# Side-chain swaps in a nanobody against a pentapeptide repeat protein

The starting design is a 126-residue nanobody modelled against strands and nearby loops of a pentapeptide repeat-containing protein from *Pseudoclavibacter*. All structures and binding effects here are computed predictions, not experimental findings.

Target sequence: MSAADRKTLRERWTSAELSSLRTQLSRLSSVVPGPHRLTPSWHDASAGTTDLRELQAGSLGIAIAHLELSNVDASGLVGGLSISKSTLAHCHFDGAKLTAHTRLEGALRACAFTGASIPQASIGPEVSDCTFRDAKLRRLRAIPGTIFSNCAFDGAELSGAEFTNTRFIDCSFTGAKFNAATTFRGCTFVGEAPKFGKATESGTTIEPLAG

Starting nanobody: QVQLQESGGGLVQPGGSLRLSCAASGFTFRFYFMYWVRQAPEKGLEWVSTISSFDGDTYYKDSVKGRFTVSRDNAKNTLYLQMNSLKPEDAAQYYCAKRSDSVVVAGPGSVAGLYRGQGTQVTVSS

The predicted pose of the binder on its target:
């Protein structure tokens, strides 16, 4: 996507659109019956996806809580994001530039964070079929006991990341970057473990991939 | 293919109890919110209760709070509904359900796009 294309998408995000999005998300988090919509003014119902590309969320950010979301494209999101007590499927955050202490908590399935910058994020406890290829995940903290299944961390920057009692099933770490502050404590790798390099590891268990 | 098989319904007197079960297969059960919904004759589908995927947060229609308890066993791919202090208005076909991935957004009290089993009948009569 060109810089001009990104500028065009970004300019859609007026204060009114952002306010409407926040109101929709807040209303959807309740148990009150009603229309379940996440529809910016450019929404195309025939597309089968919700187009939130280049969302300019600011430091106040966007909160997603108690929701089931699928097929949301939030590629290029800039600002705060807090996901809690939610299930996301087939959602995209490629190239997102998120503020520190982003929460990615819940069940994430088939989500993409390619090239995203997510410093000091919290993630888990369930993450499957997700890609973090070339993501900047400095000081990422997985909730203890988190399971990553079939996730790609290829080329990810994981300096200072902390994994405690974390299970990695059939995950890829090709070219992942660790530093001396990166820790793996009590982790299980089903299949291959990463080359730890400078990272501190203790209590590591490696299990064969059953097939 | 998704399969949901409800059981445990039956005839019970007012004030009685029933425990419904739902055996799930064909999808990764632990990743999905699971739902109980019900339908009485000549009425629309009514949301009853929801349990989140692995956090186990529970949500209830106001009229069943304190009487019904939803739970799940992710190791057995099974959803449960314990129904106590049953009332005549609780009589319905009860369905176990999960959200279709084609639904873009849903809150925990929504019946939109739920894939349901065949249901189990609960009858409350004196």

Numbering runs sequentially along each chain, without an antibody scheme. The nanobody's CDR3 pairs backbone to backbone with the target strand bearing E68 and S70. CDR1 reaches target E68, R109 and E126, while CDR2 lies near target K85 and G106. Each round starts from the best design so far, called the parent sequence.

## CDR2 and CDR3 along the strands

Round 1 combines S53I in CDR2 with D101I in CDR3, and predicted affinity is higher than at the start. Where serine only grazes target T87 and A107, I53 packs against both and against G106. I101 gives up aspartate's salt bridge to target R109 and backbone hydrogen bond to S70, keeps the bond to N71, and rests on H90. Binder D57 also loses its salt bridge to target K85.

Added nonpolar packing may outweigh the lost charge pairs, though neither swap can be credited alone. Both enter the parent sequence.

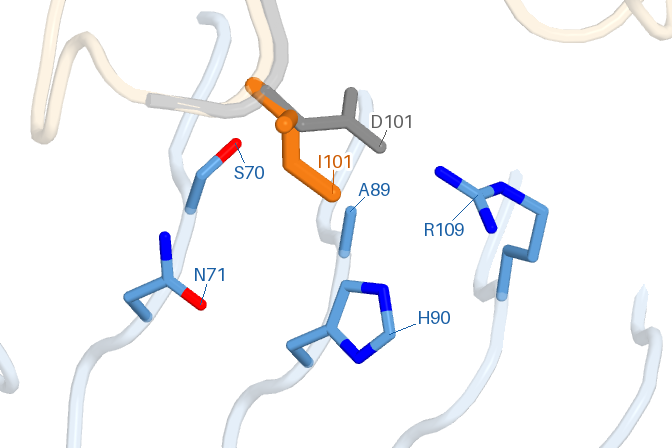
D101I near target S70, N71, H90 and R109, with the old side chain gray, the new one orange and target residues blue. Dashes in these pictures mark polar contacts in a single prediction; some don't hold up in repeat predictions, and the text doesn't count them.

Round 2 tries V105I in CDR3, and modelled affinity hardly moves. Both side chains lie against target L28, R37, L38 and L69, although isoleucine loses the packing and backbone hydrogen bond with H36. This leucine-rich patch seems to accept an extra carbon without rewarding it, and V105 stays.

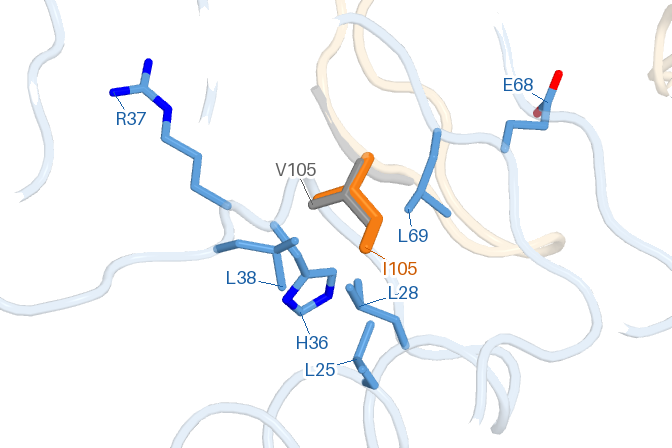
V105I among target L28, H36, R37, L38 and L69.

Round 3 makes G107L in CDR3, predicted to be a far worse binder. Glycine skims target L28, H66 and L67, while the leucine variant cannot be placed reliably. The loop may lack room for a side chain here, or need glycine's backbone freedom.

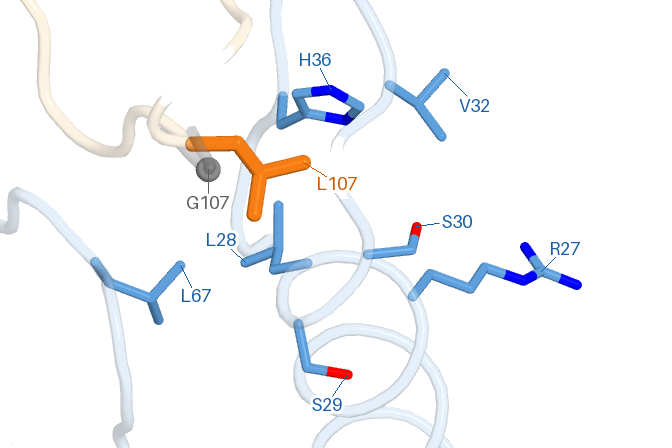
G107L near target L28, S29, H36 and L67.

In round 4, the computed binding verdict on V105N is much worse. Valine's fit against target L28, L38 and L69 gives way to an uncertain binding geometry. Since isoleucine is tolerated, the likely cost is putting a polar amide in a nonpolar patch.

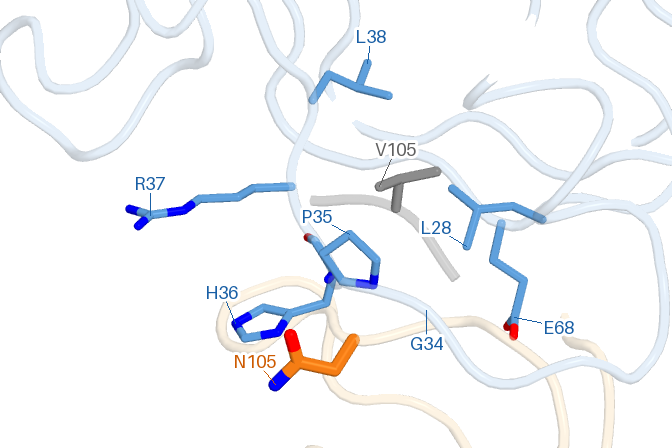
V105N overlaid on the parent sequence's pose, beside target L28, H36, R37 and L38.

## Around target H66 to S70

Round 5 brings F33H to CDR1, which is predicted to hinder binding severely. Phenylalanine covers target H66, L67, E68 and T87, and no dependable arrangement emerges with histidine. A smaller, more polar ring may cover this surface poorly.

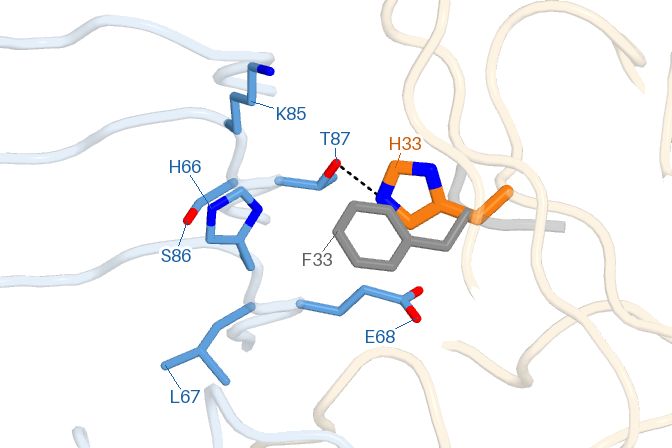
F33H facing target H66, L67, E68 and T87.

With G107I in round 6, predicted binding ranks far below that of the parent sequence. Isoleucine packs against target L28 and H36, where glycine offers little, but binder W47 and Y59 lose target V31, and binder P108 leaves target S29. As with leucine, bulk seems to disturb how the loop sits, so glycine remains.

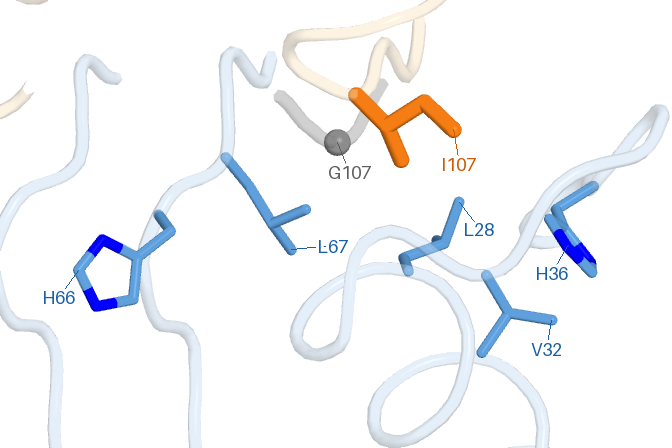
G107I beside target L28, H36, H66 and L67.

Round 7 tests R99K in CDR3, and the variant's expected affinity is higher. Lysine still lies against target E68 but trades arginine's salt bridge there for a hydrogen bond to target S70. Backbone hydrogen bonds also appear from binder F33 to target E68 and from binder V103 to target S70. The shorter side chain may let the loops settle more closely along this strand. K99 is carried forward.

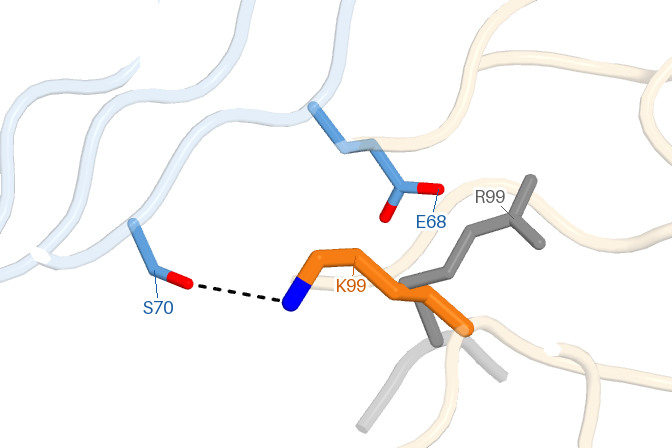
R99K next to target E68 and S70.

## The flanks, at target R109, K85 and V31

Under F31A in round 8, modelled affinity drops sharply. The CDR1 ring's packing on target R109 is replaced by a backbone hydrogen bond, while binder F33 and K99 lose their hydrogen bonds to the target strand. An aromatic face against arginine probably provides support that a methyl group cannot.

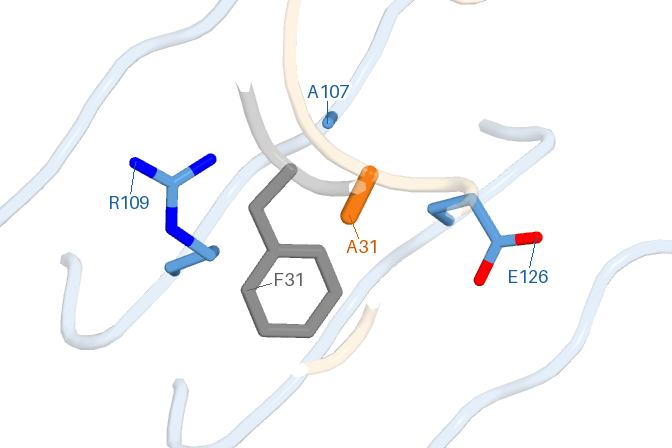
F31A near target A107, R109 and E126.

Round 9 introduces F54L in CDR2, computed to be a much weaker binder. Phenylalanine spans target K85, S86 and G106, whereas leucine meets P125 instead. Hydrophobicity alone appears insufficient, and the ring's flat shape may matter.

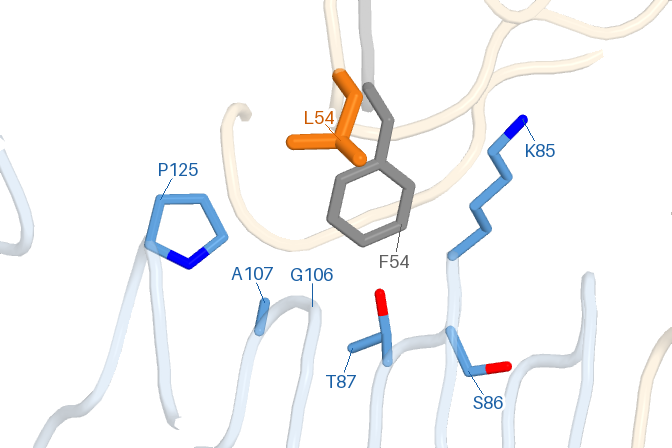
F54L with target K85, S86, G106 and P125.

Round 10 pairs D57E in CDR2 with G109Y in CDR3, and the predicted verdict is greatly worsened binding. E57 keeps aspartate's hydrogen bond to target H66 and adds packing and a salt bridge to K85. Y109 lies across target S29, S30 and V31, where glycine only brushes V31 and H36.

Binder W47 and Y59 again lose target V31, which may cost more than the additions return. The swaps' effects cannot be separated, and neither is kept.

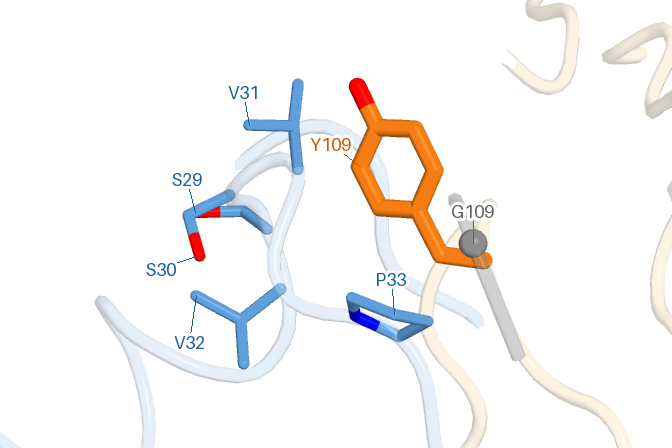
G109Y beside target S29, S30 and V31.

## The surface around target T87

In round 11, F33M is expected to impair binding heavily. Phenylalanine lies over target H66, L67, E68 and T87, while the methionine variant yields no trustworthy placement. Taken with histidine, this suggests a need for a side chain that is both aromatic and nonpolar.

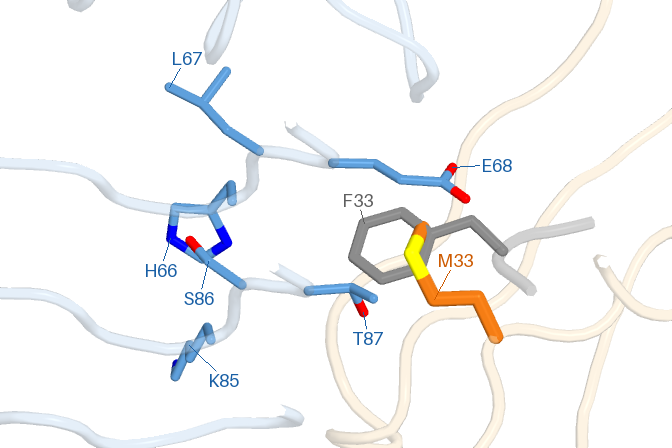
F33M facing target H66, L67, E68 and T87.

With I53V in round 12, the design ranks alongside the parent sequence in predicted binding. Either residue packs against target T87, so isoleucine's extra carbon seems dispensable. The parent sequence keeps I53.

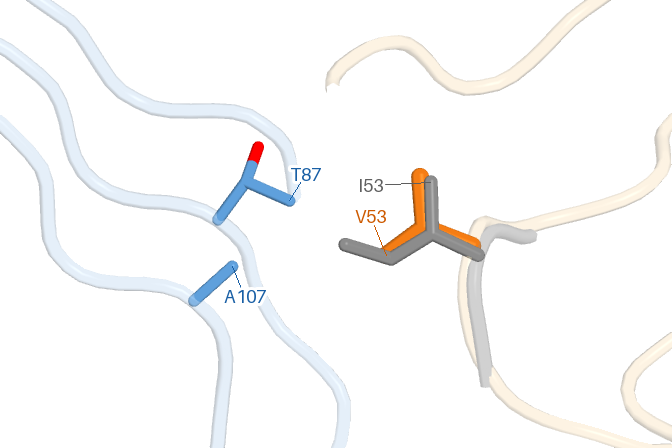
I53V next to target T87 and A107.

Round 13 tests F54N, and computed affinity is far lower. The ring's packing on target K85, S86 and G106 disappears, and asparagine finds no lasting partner. Binder D57 regains its salt bridge to target K85, apparently too little compensation. Like leucine, asparagine points to a need for the broad ring.

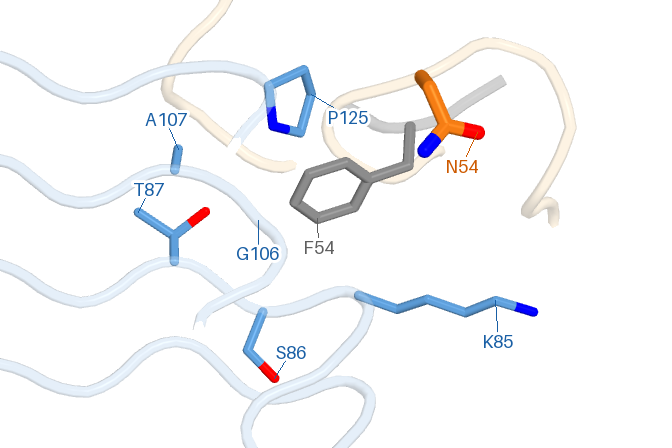
F54N near target K85, S86 and G106.

## Near target E68 and E126

Under K99L in round 14, predicted affinity moves downward. Leucine retains the packing on target E68 but cannot make lysine's hydrogen bond to S70, and binder V103 also loses its bond to that serine. A polar tip placed to reach target S70 plausibly explains lysine's advantage over both leucine and arginine, and K99 stays.

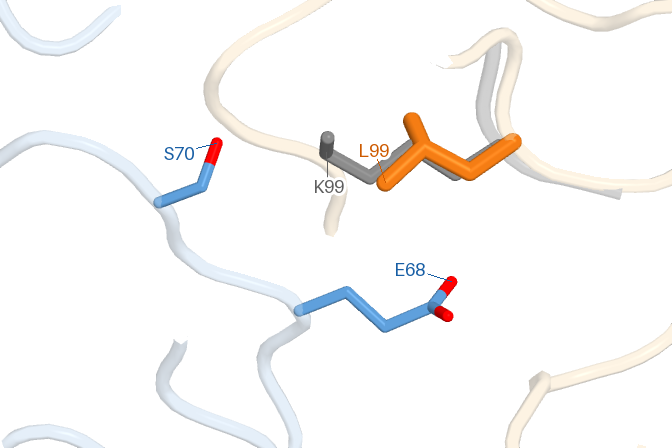
K99L beside target E68 and S70.

Round 15 makes R30W in CDR1, predicted to be a better binder. Arginine's salt bridge to target E126 is lost, and tryptophan only brushes R109 and E126, so its own contacts do not explain the gain. The effect may be indirect, since neighbouring binder F31 now also packs against target T87, A89 and A107. W30 is kept.

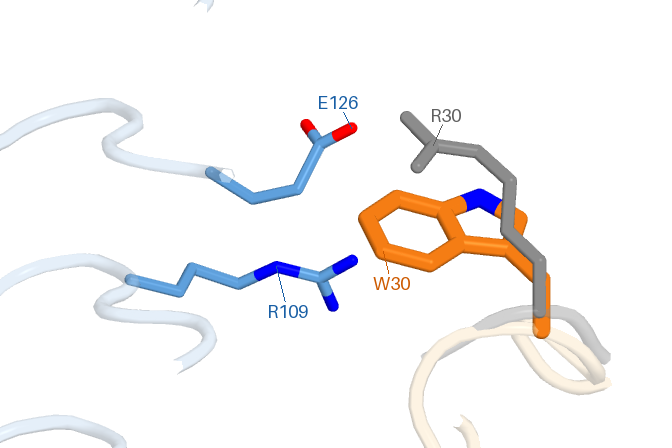
R30W near target R109 and E126.

## The whole interface

The best design carries R30W, S53I, R99K and D101I. It has a confidently modelled interface and is predicted to bind far better than the start.

Final nanobody: QVQLQESGGGLVQPGGSLRLSCAASGFTFWFYFMYWVRQAPEKGLEWVSTISIFDGDTYYKDSVKGRFTVSRDNAKNTLYLQMNSLKPEDAAQYYCAKKSISVVVAGPGSVAGLYRGQGTQVTVSS

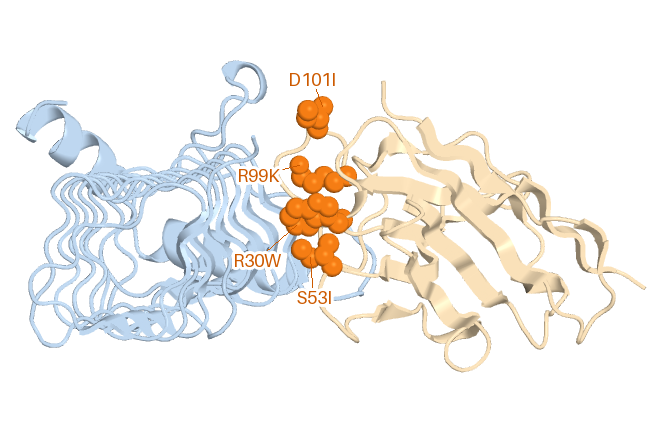
The final complex, with the target pale blue, the binder pale orange and side chains that differ from the start as orange spheres.

The predictions favor phenylalanine at binder positions 31, 33 and 54, covering the target around R109, E68 and K85 respectively. They favor a CDR3 backbone paired with target E68 and S70, supported by lysine at binder position 99. Valine or isoleucine suits binder positions 53 and 105, and tryptophan is preferred to arginine at 30. Isoleucine at 101 has support only together with S53I.

The changes to avoid in the binder are replacing those phenylalanines, putting a polar residue at 105, adding bulk at G107, and pulling W47 and Y59 away from target V31. Across these rounds, the predictions favor well-fitted packing and hydrogen bonds along the strand over additional salt bridges.